The target is osmotically inducible protein C.

Target sequence: MAHGTAHIGRDTYRTDIDVSGHRLVADEPTALGGADAGPAPYDLILAGLGACTAITLRMYADRKDWPLDSVDVALRTVKGEHGLEIKRTLTLAGLDEEQRAQLADVAERTPVTLTLKGGLPIHTTLA

Starting antibody Fv, numbered sequentially along each chain: VH: QVQLVQSGAEVKKPGASVKVSCKASGYTYTRQFAHWVRQAPGQGLEWMGYIDLQYLQTKYNEKFKGKATMTSDTSASTAYMELSSLRSDDTAVYYCARSEFPFWYFEYWGQGTTVTVSS VL: DIVMTQSPSTLSASVGDRVTITCKASQSIFDLLAWYQQKPGKAPKLLISDATTLQSGVPSRFSGSGSGTEFTLTISSLQPDDFATYFCQQDRSTPYTFGQGTKLEIK

Predicted starting complex, target first:
């Protein structure tokens, strides 16, 4: 299970994050009144999706004994017809066309991909 | 090596509910999904859905959405499936099974739980 | 949904025979096909994953072939223990569908 904390004080908008013992700093860009000291919230969503995609494809290829040299995952948010969308582009080195097609199919079913497609319930309480 | 032991047979009346358990023993180094598979008398196998045992996310076959609810108690190494509003055509053997991420073929199977719905 | 169609539905054979069971997918599933054996009153047992990969402890007389939409399970020399029902299953996308099964009976 994943768990973490986020802390922000009066400094706009530096946020100190701990996720499973790993420290991160988040902020907002200067155009949005932040200090650009770290990724913005949606940048962290893209980071999570990118990590899940790359790790899953590496695991998949290794289990298949395929000669995958590297995975590069390019991500950006875009405005689509029905709201915000994510565009994901895969660059897969060392594989033939059929293997690349199969990994692109696998990418549609990674855990974080499915979570972003479907959403999660969020329950809020006051301490 | 993982072993899956399911709860015992159940006889229910129409309209009742039943909760089937699937307890895992043994050790695994890999992330697993718990699946439920139905087999009606004299029929083939039908995938009902899964629960991700690490993050507890579920995916249901649309046929069973609203009928089945899949949960897990990680501390007890036990997956559950509850069937609601039972009808006579819910009579079947219900199997739990495990797949290892990132594949979805079923390496380990429980022994099955017979649920009989009769008036 | 990806429809999996097995043939034949029932197969009669003798010990020592070579038998084949065919599974057809309604759309490409790459090599994402598994074969299971089920005996009466028992849970299914995984025989083959990824269309061709024999599982540990499964006799070498079992083999799988195919990719895309057509797949075959072959038993090269039938043994008494092999009389059972066989299912294919695609593991490309949800719902993870099975073929209707092939009952292998003694002649």

All structures and binding effects described here are computed, and none has been measured.

Quick sanity check on heavy-chain F103→E + light-chain L32→F: predicted gain, loss, or wash? In the parent sequence, F103 in CDR-H3 rests against target Y60, R63 and K64, while L32 in CDR-L1 only grazes target Y60, K64, Q102 and R109.

Result: A predicted loss, so the parent sequence stays. E103 forms a salt bridge with target R63 and still meets Y60, but leaves K64. F32 lies against target Y60, Q102, V106 and R109, and heavy-chain W104 reaches target L114. The new contacts may not repay the loss of the aromatic ring at 103, though either mutation could be responsible.

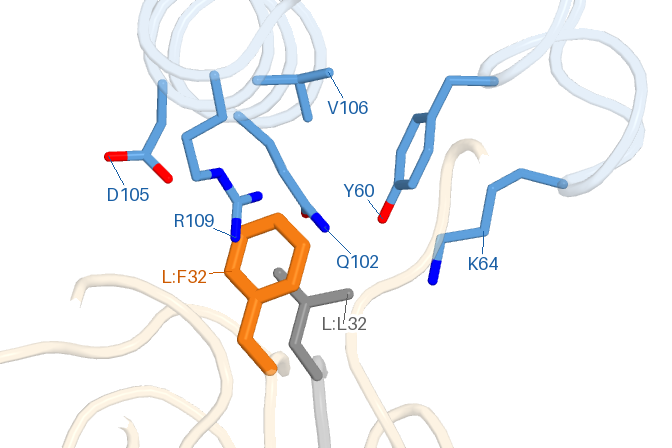
Light-chain L32→F, with the old side chain in gray, the new one in orange, and target residues including Y60, Q102, V106 and R109 in blue. Here and below, any dashes link polar atoms that lie close in one sampled model; the text goes by what most predictions agree on, which may be fewer bonds.

Is light-chain T53→K predicted to be a gain-of-affinity mutation? T53 sits in CDR-L2 and has no consistent contact with the target.

Result: No, predicted affinity is essentially unchanged, and the mutation is not kept. The lysine just reaches target R63, probably too loosely for the like charges to matter.

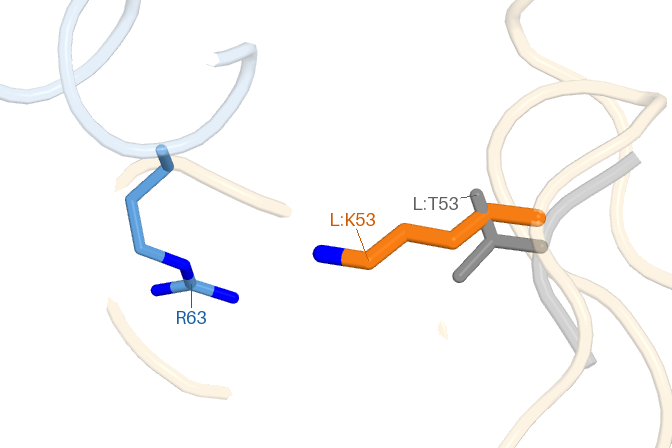
Light-chain T53→K, shown with target R63.

Up, down, or flat: modelled binding after heavy-chain R31→S + Q57→S? R31 in CDR-H1 leans on target P111, and Q57 in CDR-H2 hydrogen-bonds to target T115.

Result: Down in the model, and the variant is dropped. S31 loses touch with the target, and S57 only brushes target T115. Serine is probably too short to preserve either interaction, but the cost cannot be divided between the mutations.

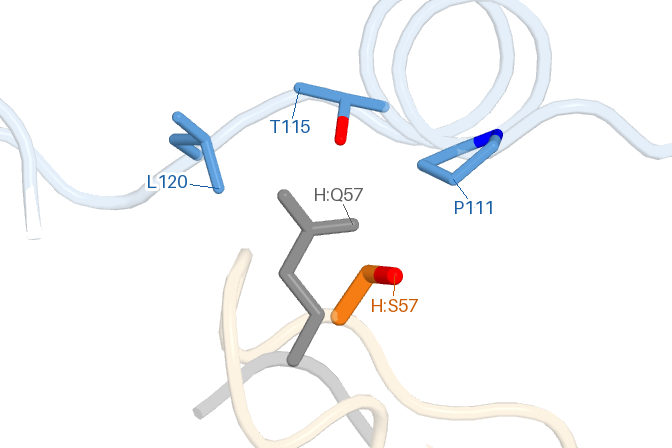
Heavy-chain Q57→S, shown with target P111, T115 and L120.

Could you tell me whether heavy-chain F103→Q + light-chain L32→W improves predicted affinity? F103 lies against target Y60, R63 and K64, and L32 sits at the edge of contact with target Y60, K64, Q102 and R109.

Result: No, predicted affinity drops sharply, and the parent sequence stands. The variant cannot be placed reliably on the target, so its contacts offer no explanation. Removing the ring at 103 and crowding position 32 with tryptophan are both plausible causes.

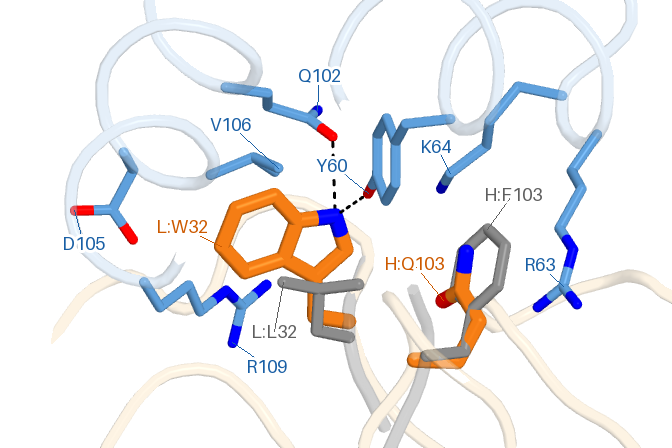
Heavy-chain F103→Q + light-chain L32→W, with target residues including Y60, R63, K64 and Q102.

Quick check on light-chain S93→D: predicted gain, loss, or wash? S93 in CDR-L3 makes only glancing contact with target R109.

Result: A predicted gain, and this variant becomes the parent sequence. D93 settles against target R109 and forms a salt bridge with it. Elsewhere, heavy-chain Y55 meets target M1, and light-chain R92 now lies close to the like charge of target R109. The likely benefit is charge pairing, with the carboxylate perhaps also easing repulsion between the arginines.

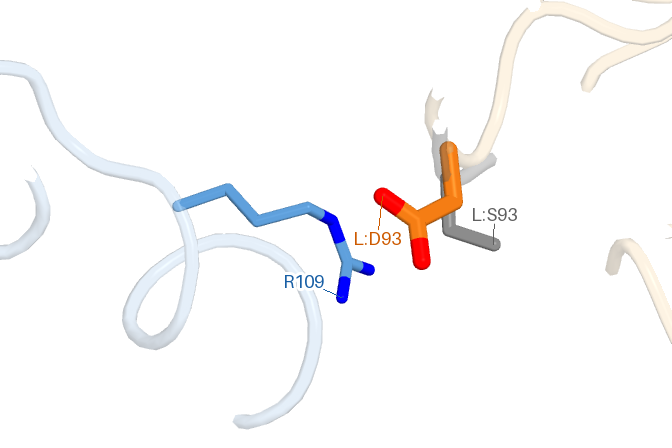
Light-chain S93→D, shown with target R109.

Is heavy-chain Q57→L a gain-of-affinity mutation in the model? The amide of Q57 hydrogen-bonds to target T115.

Result: No, modelled affinity is about the same, so the parent sequence keeps Q57. Leucine gives up the hydrogen bond and lightly touches target T115 and L120. The bond may be worth little, or weak nonpolar contact may make up for it.

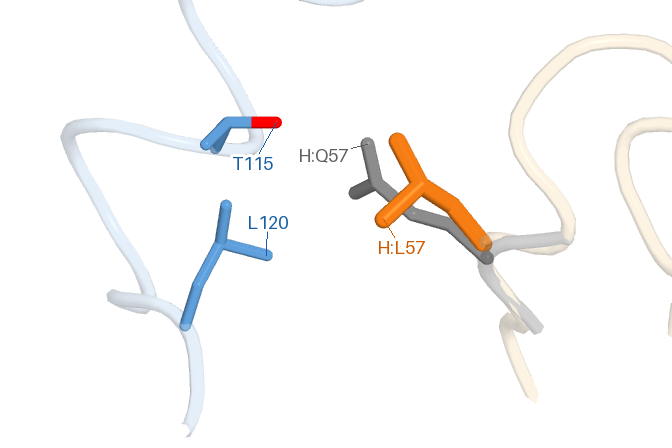
Heavy-chain Q57→L, shown with target T115 and L120.

Up, down, or flat: predicted binding after heavy-chain Q57→L + light-chain L32→M? Q57 has its hydrogen bond to target T115, and L32 skims target Y60, K64 and Q102.

Result: Up, by prediction, and both mutations enter the parent sequence. M32 fits against target Q102, while L57 only brushes target T115 and L120. In CDR-H3, heavy-chain E100 gains a salt bridge with target R63, and heavy-chain P102 meets target T56. Since Q57→L alone is neutral, the gain probably comes from methionine, by itself or in combination. Its flexible, unbranched side chain may follow this surface better than leucine does.

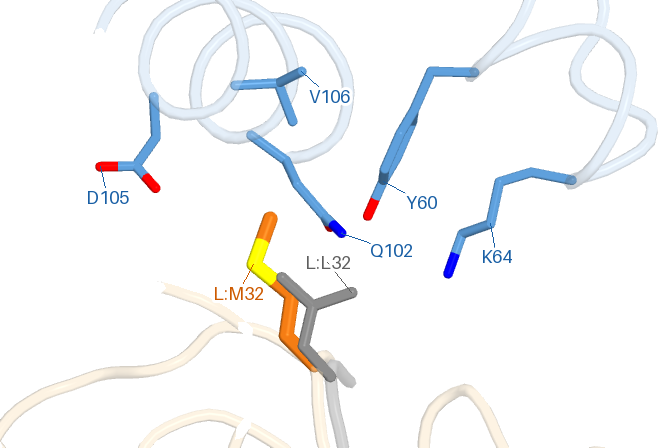
Light-chain L32→M, shown with target Y60, K64, Q102, D105 and V106.

Would you tell me whether heavy-chain Q54→L improves computed affinity? Q54 in CDR-H2 shares a backbone-to-backbone hydrogen bond with target M1.

Result: No, computed affinity is steady, and Q54 stays. L54 retains only faint contact with target M1. A hydrogen bond to the end of a chain, which is often mobile, may contribute little.

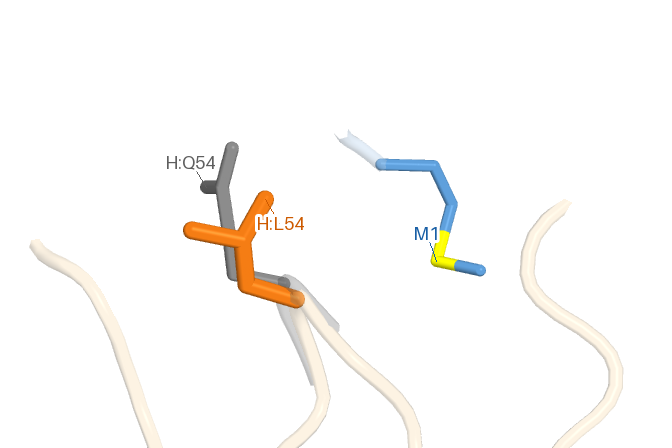
Heavy-chain Q54→L, shown with target M1.

Quick sanity check on light-chain T52→S: predicted gain, loss, or wash? T52 in CDR-L2 makes no lasting contact with the target.

Result: A predicted wash, and the parent sequence is unchanged. Serine also stays clear of the target, so the missing methyl group presumably has no role at the interface.

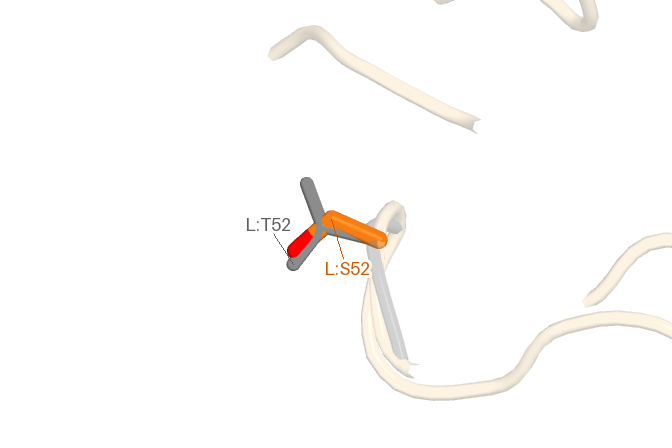
Light-chain T52→S, with no target residue near enough to draw.

Is heavy-chain Y29→S expected to raise affinity? Y29 belongs to CDR-H1 and does not steadily engage the target.

Result: No, expected affinity hardly moves, and Y29 is retained. S29 does not engage the target either, which probably explains why so large a change in size is tolerated.

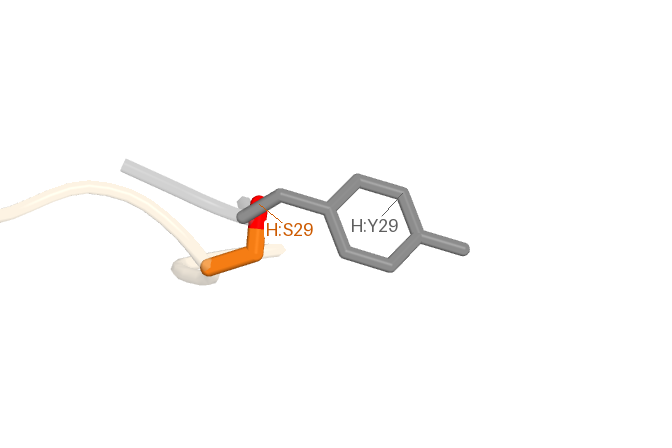
Heavy-chain Y29→S, with no target residue within drawing range.

Up, down, or flat: computed binding after heavy-chain R31→H + light-chain M32→E? In the current parent sequence, R31 only grazes target P111, and M32 rests on target Q102.

Result: Computed binding goes down, and neither mutation is kept. H31 still grazes target P111. E32 keeps contact with target Q102, hydrogen-bonds to Y60 and forms a salt bridge with R109, but also approaches the target's acidic D105. Heavy-chain Y55 shifts from target M1 to P111, heavy-chain L57 and W104 gain contacts, and light-chain R92 is no longer close to the charge of target R109. The bridge from heavy-chain E100 to target R63 is lost. Repulsion from target D105 and the cost of partly burying a carboxylate may outweigh the new bonds, although M32→E is not tested alone.

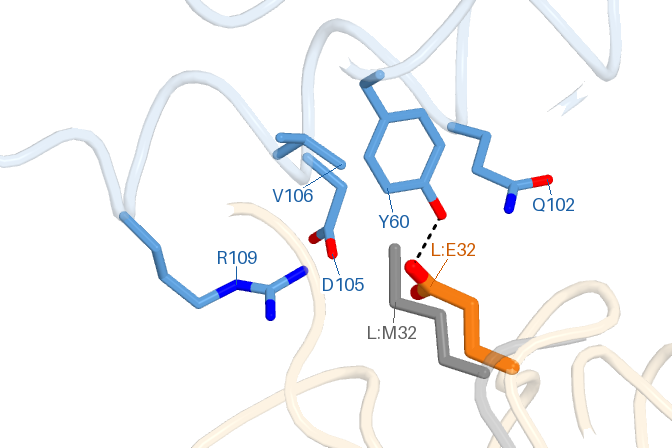
Light-chain M32→E, shown with target Y60, Q102, D105, V106 and R109.

Could you say whether heavy-chain R31→H + F33→T improves predicted affinity? Both sit in CDR-H1, where R31 lightly touches target P111 and F33 has no regular target partner.

Result: No, predicted affinity holds steady, and the parent sequence stays. Neither new residue keeps contact with the target. Heavy-chain Y55 again moves from target M1 to P111, heavy-chain E100 again loses its bridge to target R63, and light-chain R92 gains a backbone hydrogen bond to target R109. Because H31 and the broken bridge are tolerated here, E32 looks the likelier cause of the previous variant's decline.

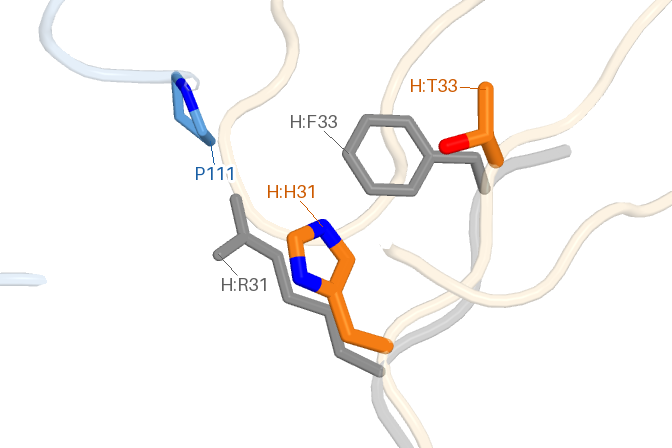
Heavy-chain R31→H + F33→T, shown with target P111.

Quick check on light-chain R92→W: predicted gain, loss, or wash? R92 in CDR-L3 lies along target D105 and forms a salt bridge with it, while sitting near the positive charge of target R109.

Result: A large predicted loss, so R92 stays. Tryptophan covers target Q102 and D105 and makes a backbone hydrogen bond to target R109, but cannot pair charges. Heavy-chain Y105 loses its hydrogen bond to target R63, and light-chain F30 comes away from target D105. Heavy-chain Y55 trades target M1 for P111, while heavy-chain L57 and W104 meet target P111 and R109, respectively. The salt bridge and the contacts lost with it appear to matter much more than the added packing.

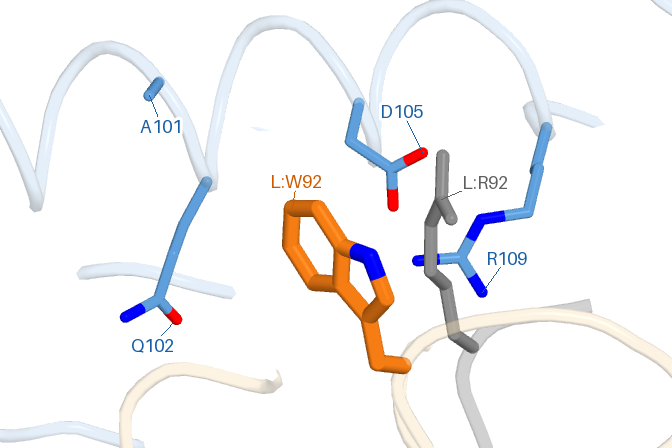
Light-chain R92→W, shown with target A101, Q102, D105 and R109.

Is heavy-chain Y29→S + Q54→L a gain-of-affinity pair in the model? Y29 has no stable target contact, and the backbone of Q54 hydrogen-bonds to that of target M1.

Result: No, modelled affinity is about the same, and the pair is set aside. S29 remains out of contact, L54 skims target M1, and heavy-chain E100 adds a backbone hydrogen bond to target R63. These individually neutral mutations show no sign of helping each other.

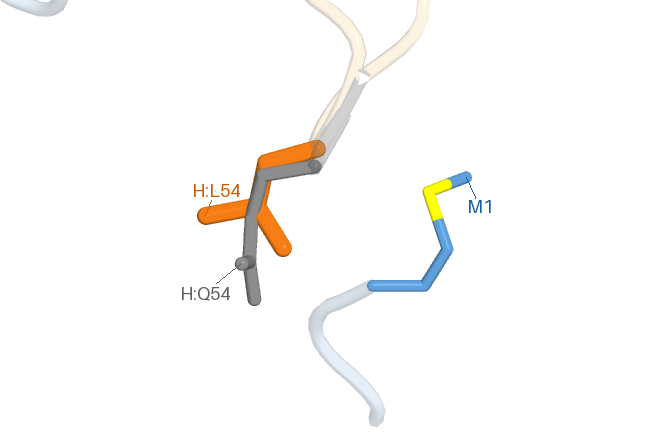
Heavy-chain Q54→L in the paired variant, shown with target M1.

Up, down, or flat: predicted binding after light-chain Y96→F? Y96 is in CDR-L3 and has no persistent contact with the target.

Result: Flat, by prediction, so Y96 remains. F96 likewise stays off the target, suggesting that the hydroxyl is dispensable. A backbone hydrogen bond appears between heavy-chain E100 and target R63, again without evident benefit.

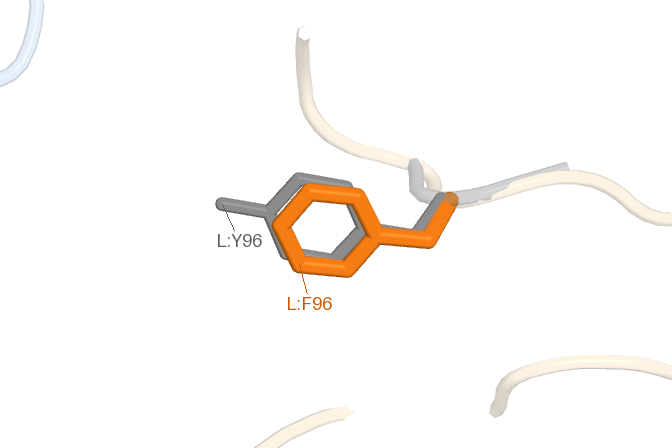
Light-chain Y96→F, with no target residue close enough to show.

Would you tell me whether light-chain D31→L improves computed affinity? D31 in CDR-L1 forms a salt bridge with target K64 and a hydrogen bond with target Q102.

Result: No, computed affinity falls steeply, and the parent sequence keeps D31. Leucine makes only marginal contact with target W66 and Q102. It is similar in shape to aspartate but its side chain can form neither polar bond, which probably accounts for the fall.

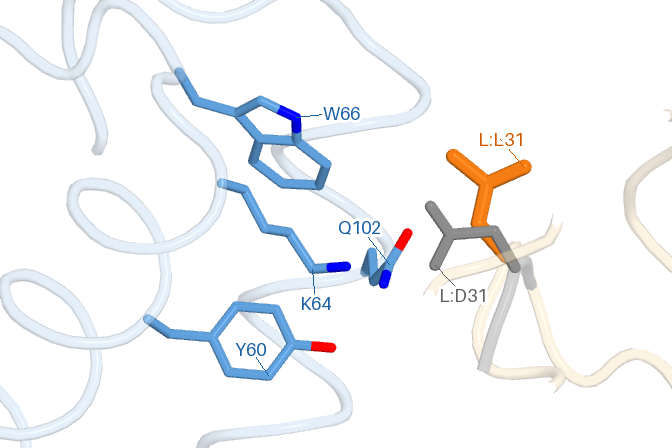
Light-chain D31→L, shown with target Y60, K64, W66 and Q102.

The best design overall carries heavy-chain Q57→L + light-chain L32→M + light-chain S93→D. It is predicted to bind far better than the starting antibody, and its interface is modelled with confidence.

Final sequence: VH: QVQLVQSGAEVKKPGASVKVSCKASGYTYTRQFAHWVRQAPGQGLEWMGYIDLQYLLTKYNEKFKGKATMTSDTSASTAYMELSSLRSDDTAVYYCARSEFPFWYFEYWGQGTTVTVSS VL: DIVMTQSPSTLSASVGDRVTITCKASQSIFDMLAWYQQKPGKAPKLLISDATTLQSGVPSRFSGSGSGTEFTLTISSLQPDDFATYFCQQDRDTPYTFGQGTKLEIK

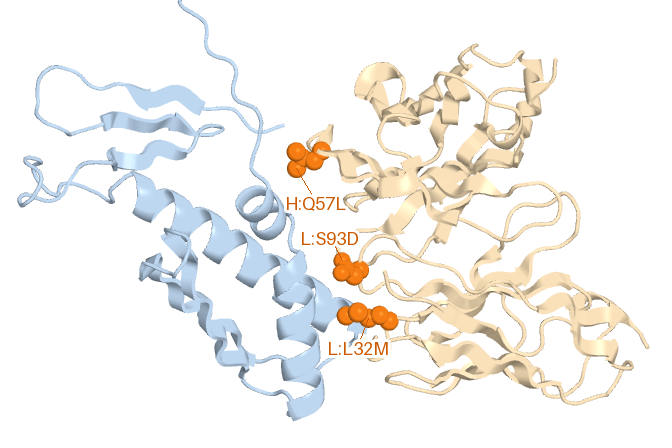
The whole final complex, with the target in pale blue, the binder in pale orange, and the side chains that differ from the start as orange spheres.

Against this target, the predictions favor a light chain that matches the charges on the target's helices: aspartate at 31 for target K64, arginine at 92 for target D105, and aspartate at 93 for target R109. Single mutations support each choice. Light-chain D50 also pairs with target K64, and light-chain F30 covers target A101, Q102 and D105, though neither is varied. At light-chain 32, flexible, uncharged methionine is favored beside target Q102. Variants with phenylalanine, tryptophan or glutamate there fare worse, always alongside another mutation.

In the heavy chain, the favored design sets the nonpolar rings of F101, P102 and F103 against the target patch around T56, M59, Y60 and P111, with heavy-chain E100 and Y105 holding target R63. Of these binder residues only F103 is varied, and both paired variants that make it polar lose predicted affinity. Heavy-chain 29, 33, 54 and 57 and light-chain 52, 53 and 96 each tolerate a change with little effect.

The predictions argue against trading the light-chain salt bridges at 31 and 92 for hydrophobic side chains, and against shortening heavy-chain 31 and 57 to serine together. More tentatively, they disfavor removing the ring of heavy-chain F103 or putting aromatic bulk or negative charge at light-chain 32.